# A nanobody against a 4-fold beta flower protein

A phenylalanine, next to last in the target's chain, offers its ring to the starting nanobody, with lysines nearby in the same site. The target is a 4-fold beta flower domain-containing protein from the Patescibacteria group.

Target sequence: MEEIDVIYNRYGTPMLRLLEDGRLVSFTGKSIGFIKESNLFNYSGEYCGWFENGIMRDQNGHCVGFGENASDFPAPFFPFKQFKPFPGFVEFEPFRPFTGFIPFKPLKTFSWSEKDPISLFFK

Starting nanobody: QVQLQESGGGLVQPGGSLRLSCAASGSISSLLSMGWYRQPPGKQREWVATIFDDGSTVYADSVKGRFAISRDNAKNTVYLQMNDLKPEDTAVYYCNAISKRGTSWGQGTQVTVSS

The predicted pose of the binder on its target:
């Protein structure tokens, strides 16, 4: 399963790996959430935010994290990316639940969210 | 269905420690994870920490390095060791458990950090 992006937090710490099957996994290989047509869901099927042009956003339009080639706008100042740890073995994925309601997206902001790329999925 | 019983809350001075316990009973054979959330006064519930079935753990940034989640499989009990407690840690702490049948919640235990 190929990694297609890495999501960094506001400090430049690598937090999640985006895999080609749409899974967001930690660097220890745990399935944290998944993407479906730019929308982010947890394994309870709850909508958590979206990922667009390399930026992960919460339901207030604030930046939660940024990818390797983030280009979305508006955006906060991004730090230097820290070195990635060696990734652990990726677990067998839990069954994906039926996804819930997707609300209208808010306006994007220049602000960082109080959520980080992992805590976004723990509502 | 899983039943959860929290214990160990109380009043503690800043810088002190508490250990919360969450005993699971009932249909526990297919638990996927257990975790702790907290609800500070006048605020929304927020995630604290989760322990998965393989023993791996994840933490909220606000508690990393101060809190440790652990599990005793023989007792079907999850613990939250809370060290270097601060007034902002004051909250009702809730245990949850996720199984293939859904999510179960405990009743909550009050933690108060005050001089």
């Amino acid at each position: 399963m190929e990694e297609i992006d890495v999501i960094y937090n506001r400090y430049g710490t690598p937090m999640l790996r985006l895999l080609e099957d749409g899974r967001l996994v930690s660097f220890t290989g745990k399935s944290i959430g998944f993407i479906k047509e730019s929308n982010l869901f947890n394994y309870s099927g709850e909508y958590c935010g979206w990922f667009e042009n390399g930026i992960m956003r919460d339901q207030n339009g604030h930046c939660v994290g940024f990818g390797e080639n983030a280009s979305d706008f508006p955006a906060p100042f991004f730090p230097f990316k820290q070195f990635k740890p060696f990734p652990g073995f990726v677990e067998f994925e839990p069954f994906r639940p039926f996804t819930g309601f997707i609300p209208f997206k808010p306006l994007k902001t220049f602000s960082w969210s109080e959520k980080d790329p992992i805590s976004l999925f723990f509502k | 269905q899983v039943q959860l019983q929290e214990s160990g809350g109380g009043l503690v001075q800043p810088g002190g420690s508490l250990r919360l316990s969450c005993a699971a009973s009932g249909s526990i054979s297919s638990l996927l994870s257990m975790g702790w959330y907290r609800q500070p006064p006048g605020k929304q519930r927020e995630w604290v920490a989760t322990i998965f079935d393989d023993g791996s753990t994840v933490y909220a940034d606000s508690v990393k390095g101060r809190f440790a989640i652990s599990r005793d499989n023989a007792k079907n009990t999850v613990y939250l060791q809370m060290n270097d407690l601060k007034p902002e840690d004051t909250a009702v702490y809730y245990c949850n458990a996720i199984s293939k049948r859904g999510t179960s919640w405990g009743q909550g235990t009050q933690v108060t950090v005050s001089s």

Residues are numbered sequentially along each chain, not by an antibody scheme. At the start, the binder's framework residues Trp47 and Val58 join Thr50 of CDR2 around that ring, target Phe122. Binder Phe52 rests against target Lys30, which also forms salt bridges with binder Asp53 and Asp54.

All structures and binding changes here come from a model's assessment of each interface, not from measurement. Each design mutates the parent sequence, meaning the best one so far.

1. What do L32F in CDR1 and I98L in CDR3 do, given that neither old residue touches the target consistently? Together they are predicted to stabilize the complex, and both enter the parent sequence. The pose shifts, bringing binder Phe32 against target Phe92, Glu93 and Pro94, and binder Leu98 against target Tyr43 and Pro94. Binder Phe52 also reaches target Ile32. Covering these rings with nonpolar side chains probably helps, though neither mutation is tested alone.

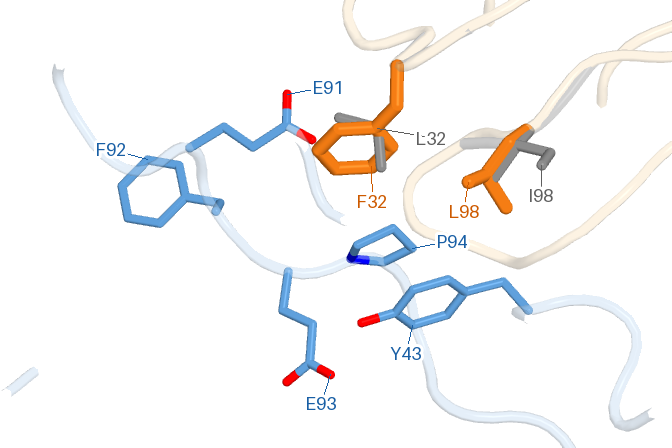
L32F and I98L near target Tyr43 and Glu91 to Pro94, with the old binder laid onto the new pose, old side chains gray, new ones orange and target residues blue. The close-ups each come from a single predicted structure, whose polar contacts are dashed; the text counts only contacts that most of the models share.

2. How does CDR2 take T50I and D54W, where Thr50 lies against target Phe122 and Asp54 against target Lys30? The pair is predicted to destabilize the complex greatly. The binder has no reliable placement, so there are no new contacts to interpret. Both mutations trade a small polar group for hydrophobic bulk, which may not fit.

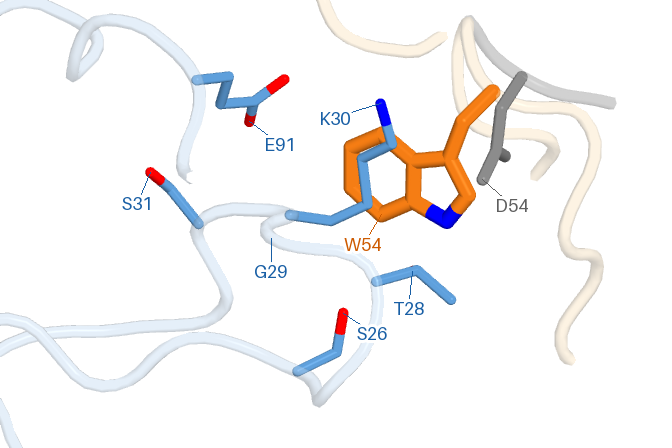
D54W laid onto the parent's pose, near target Thr28, Lys30 and Glu91.

3. What if F52H changes the CDR2 ring touching target Lys30 and Ile32, while R101H changes a CDR3 residue with no lasting contact? Destabilization is predicted, and the parent sequence stays. In a different pose, binder His52 hydrogen-bonds to target Asp116 and meets Ile118 and Ser119, while binder His101 grazes target Tyr43. The smaller, more polar ring at 52 may be a poorer partner for the lysine's carbon chain and the isoleucine.

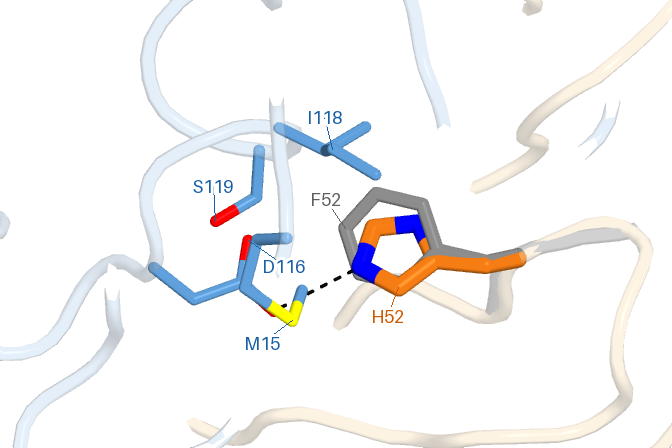
F52H near target Asp116, Ile118 and Ser119, with the old binder laid onto the new pose.

4. Binder Thr50 sits against target Phe122, and Ser99 of CDR3 just brushes target Pro94, so what follows from T50L and S99N? The model predicts a much less stable complex and settles on no convincing pose. Leucine may crowd Phe122, but the asparagine could also be responsible.

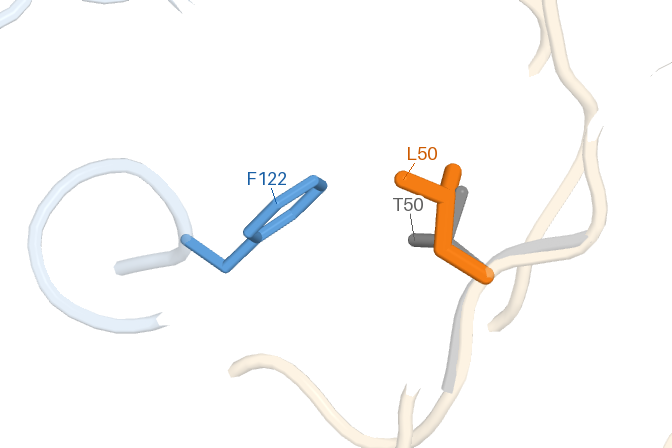
T50L laid onto the parent's pose, beside target Phe122.

5. What about D53S and S56L in CDR2, where Asp53 forms a salt bridge with target Lys30 close to target Glu91, and Ser56 has no regular partner? This design is predicted to stabilize the complex and becomes the parent sequence. Binder Ser53 hydrogen-bonds to Lys30, while Leu56 finds no steady contact. Binder Asp54 gains a hydrogen bond to target Thr28, and binder Trp47 and Phe52 reach target Lys123 and Phe122, respectively. Serine plausibly keeps a link to the lysine while removing repulsion from the glutamate, although Leu56 may contribute indirectly.

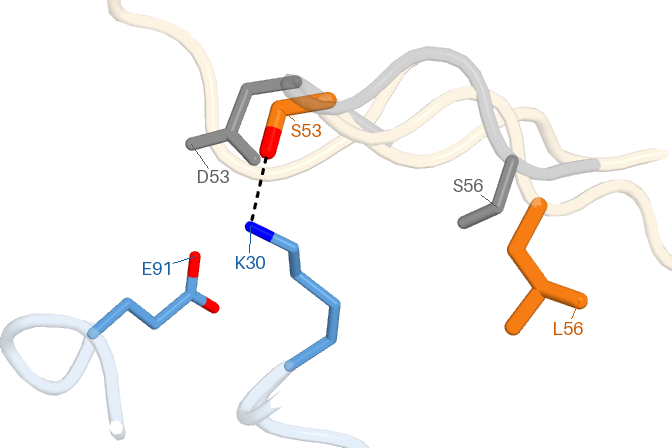
D53S and S56L, with target Lys30 and Glu91.

6. What comes of F52N and D54Y, when binder Phe52 touches target Lys30, Ile32 and Phe122, and binder Asp54 engages target Thr28 and Lys30? A large destabilization is predicted, with no trustworthy pose. Asparagine probably cannot replace the ring's nonpolar surface, and tyrosine may be too large for the aspartate's place.

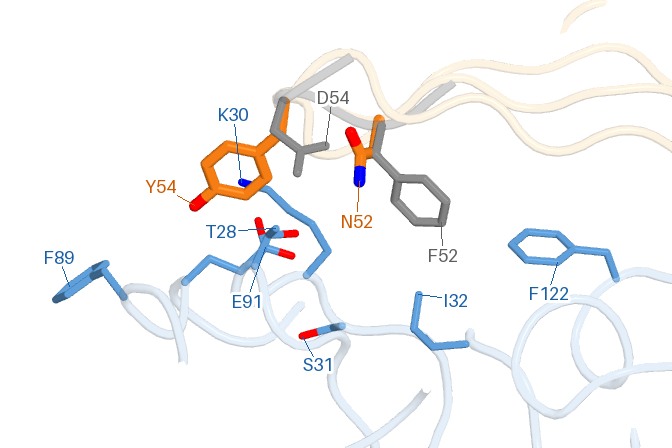
F52N and D54Y laid onto the parent's pose, near target Thr28, Lys30, Ile32 and Phe122.

7. How do T50R and S53I fare, replacing the threonine against target Phe122 and the serine bonded to target Lys30? They are predicted to destabilize the complex sharply. Binder Arg50 still touches Phe122, but Ile53 holds no contact. The lost hydrogen bond is one likely cost, and a long, charged side chain in the packing around Phe122 may be another.

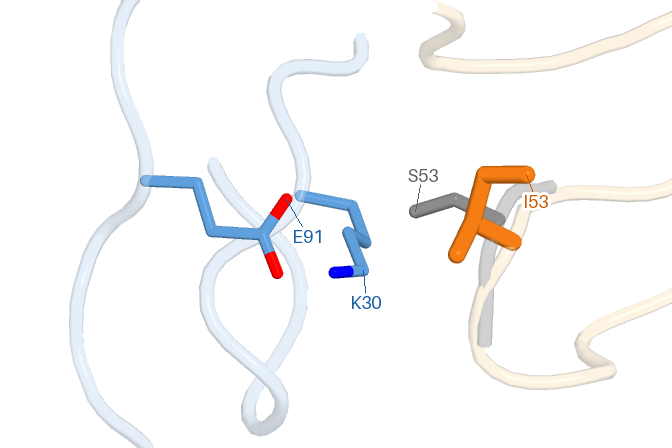
S53I, with target Lys30 and Glu91.

8. With binder Phe32 lying along target Glu91 to Pro94, and binder Asp54 meeting target Thr28 and Lys30, what is the effect of F32S and D54N? The predicted complex is far less stable, and its geometry is uncertain. Removing the ring probably gives up packing along the target loop. Asparagine keeps the aspartate's shape but lacks the negative charge that could attract Lys30.

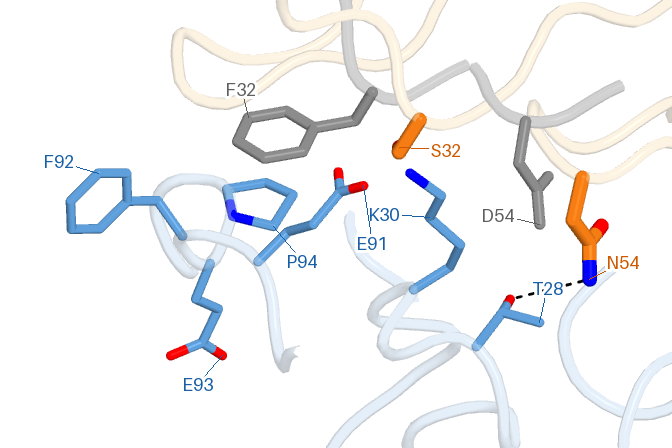
F32S and D54N, with target Thr28, Lys30 and Glu91 to Pro94.

9. What happens when S53V replaces the serine bonded to target Lys30, and K100V replaces a CDR3 lysine that skims target Phe95? Strong destabilization is again the prediction. Binder Val100 skims Phe95 much as lysine does, while Val53 has no steady partner. As with isoleucine at 53, the missing hydroxyl is a plausible cause, though neither design isolates it.

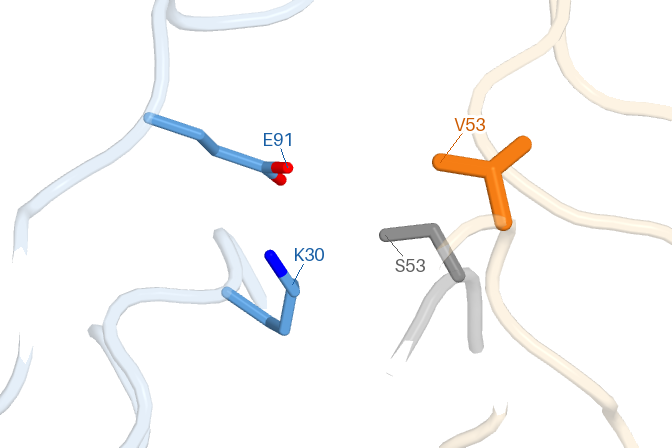
S53V, with target Lys30 and Glu91.

10. Where do D54Q and T103W lead, given that binder Asp54 contacts target Thr28 and Lys30, and Thr103 of CDR3 lightly touches target Tyr43 and Ser44? They are predicted to destabilize the complex severely. No dependable pose emerges to explain why. Glutamine is neutral and longer than aspartate, and tryptophan may need more room than this spot offers.

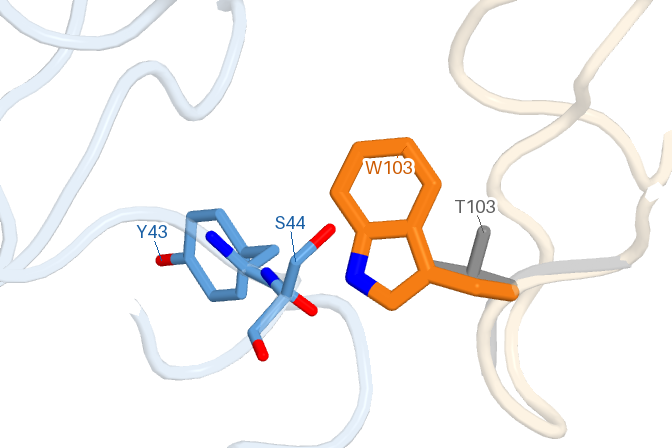
T103W laid onto the parent's pose, beside target Tyr43 and Ser44.

11. And if S53Q and D54Y replace the CDR2 neighbors that hydrogen-bond to target Lys30 and Thr28, respectively? Computed stability falls steeply, and the binder's position is unresolved. Both new side chains can form hydrogen bonds, which suggests that polarity alone is insufficient and that length or charge also matters.

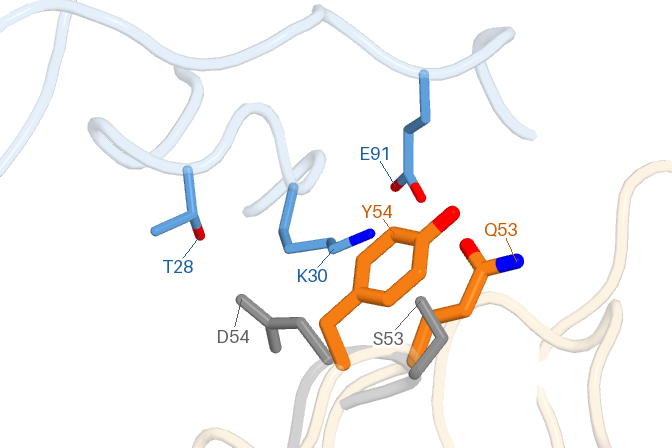
S53Q and D54Y laid onto the parent's pose, near target Thr28, Lys30 and Glu91.

12. What results from S33Y and K100R, when Ser33 of CDR1 has no consistent contact and binder Lys100 only grazes target Phe95? The pair is predicted to stabilize the complex greatly, and both mutations join the parent sequence. Binder Tyr33 settles against target Phe122. Binder Arg100 lies against target Phe92 and Phe95 and hydrogen-bonds to the backbone of Glu93, while its own backbone bonds to that of Phe95. Arginine's flat, charged end suits aromatic rings and backbone carbonyls, and tyrosine adds aromatic packing, so either or both may explain the gain.

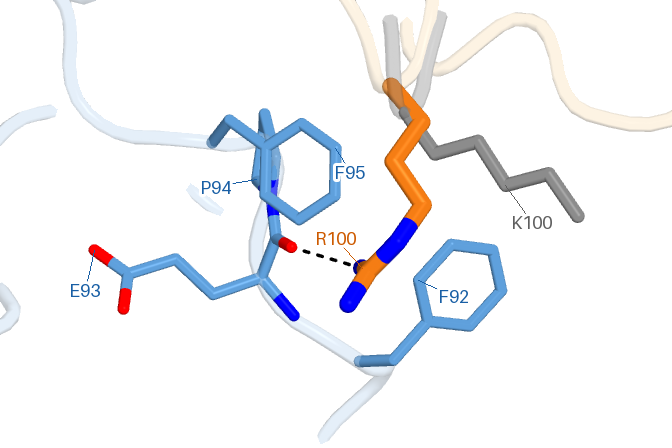
K100R, with target Phe92, Glu93, Pro94 and Phe95.

13. How does the complex respond to F52Y and R100S, which alter the ring touching target Lys30, Ile32 and Phe122 and the arginine engaging target Phe92, Glu93 and Phe95? It is predicted to be heavily destabilized, with no clear binding mode. Serine is probably too short to reproduce the arginine's contacts, and the added hydroxyl at 52 may fit poorly among nonpolar groups.

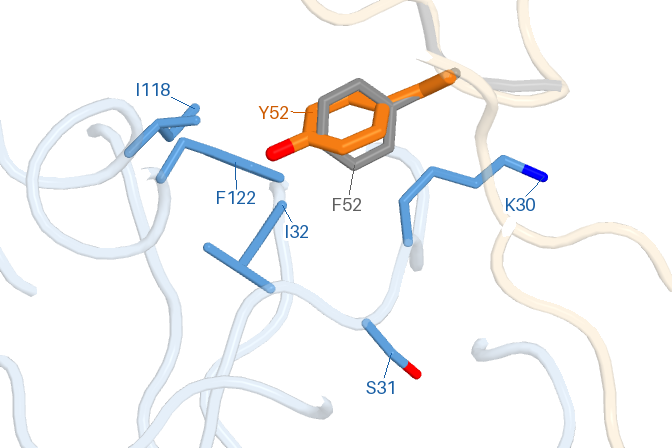
F52Y laid onto the parent's pose, near target Lys30, Ile32 and Phe122.

14. In CDR3, Leu98 rests on target Tyr43 and Pro94, and Thr103 now hydrogen-bonds to target Ser44, so what do L98T and T103I bring? They bring a large predicted destabilization and no credible pose. Threonine at 98 may cover the rings less well, and isoleucine at 103 has no hydroxyl to offer the serine.

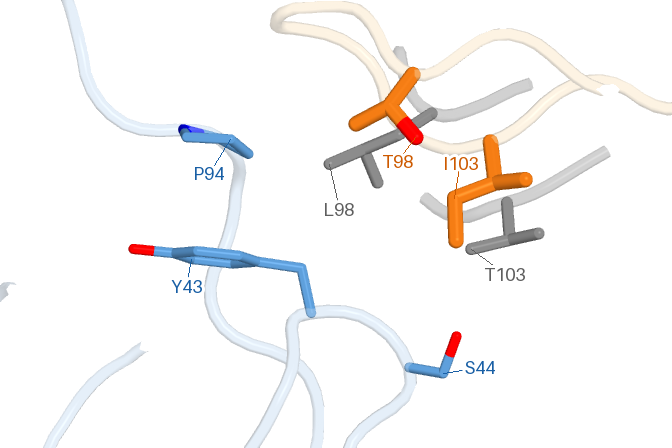
L98T and T103I, with target Tyr43, Ser44 and Pro94.

15. What if F32K and L98R put positive charges where the binder meets target Glu91 to Pro94 and Tyr43? This design is predicted to destabilize the complex by a wide margin. Binder Lys32 forms a salt bridge with Glu91, bonds to the backbone of target Phe92 and still touches Pro94. Binder Arg98 contacts Tyr43 and bonds to its backbone but leaves Pro94, and binder Arg100 loses its packing against target Phe95. The new polar contacts apparently do not repay the lost nonpolar packing and the cost of taking charges out of water.

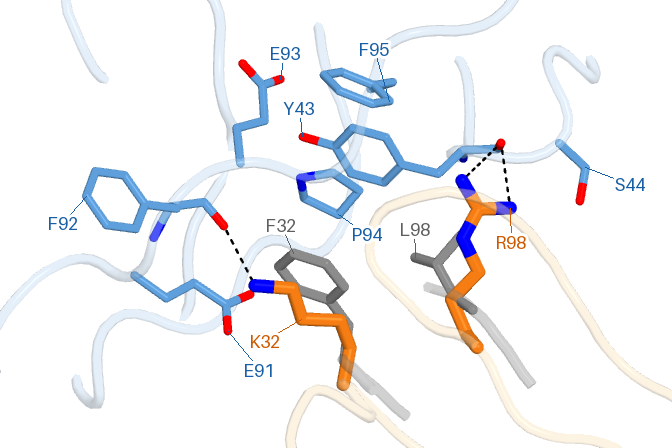
F32K and L98R, with target Tyr43, Ser44 and Glu91 to Phe95.

16. How do F32I and Y33F play out in CDR1, where Phe32 spans target Glu91 to Pro94 and Tyr33 touches target Phe122? The model predicts a major destabilization. Binder Ile32 reaches only Pro94, while Phe33 keeps the contact with Phe122. Binder Asp54 gains packing against target Thr28, but Arg100 loses it against target Phe95. The contacts point toward the missing ring at 32, although the hydroxyl at 33 may matter too.

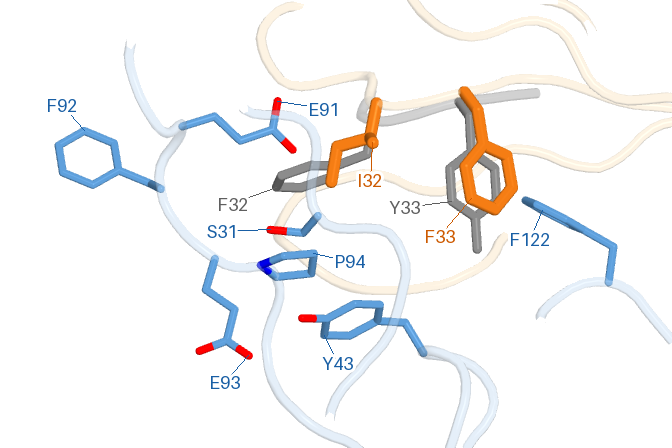
F32I and Y33F, with target Glu91 to Pro94 and Phe122.

The best sequence overall is design 12, which carries L32F, S33Y, D53S, S56L, I98L and K100R. Its interface is modelled with confidence, and its complex is predicted to be far more stable than the starting one.

Final nanobody: QVQLQESGGGLVQPGGSLRLSCAASGSISSLFYMGWYRQPPGKQREWVATIFSDGLTVYADSVKGRFAISRDNAKNTVYLQMNDLKPEDTAVYYCNALSRRGTSWGQGTQVTVSS

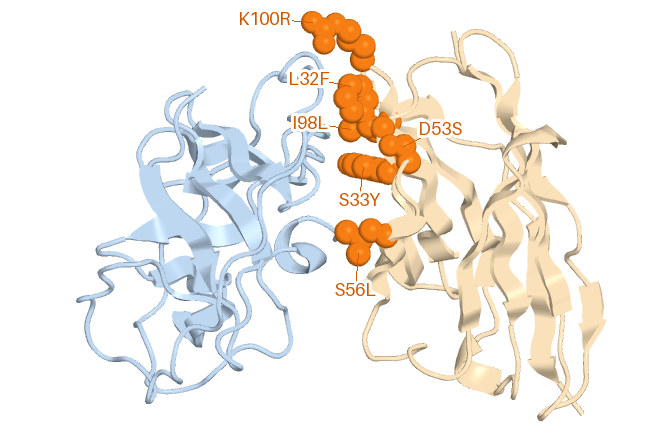
The whole final complex, with the target pale blue, the binder pale orange and side chains that differ from the start as orange spheres.

What, then, does this target want from a binder? The predictions favor covering the target's Glu91 to Phe95 loop with an aromatic ring at binder position 32, an arginine at 100, and a leucine at 98 that also reaches target Tyr43. Around target Phe122 they favor binder Tyr33 and Phe52 with a compact Thr50, supported by framework Trp47 and Val58. Short polar side chains suit the remaining contacts: binder Ser53 for target Lys30, Asp54 for target Thr28 and Lys30, and Thr103 for target Ser44.

The predictions disfavor extra bulk at binder positions 50, 53 and 103, any tested replacement of Phe52 or Asp54, loss of the ring at 32, and polar or charged residues at 98. Because the mutations come in pairs, each preference for a single position remains an inference.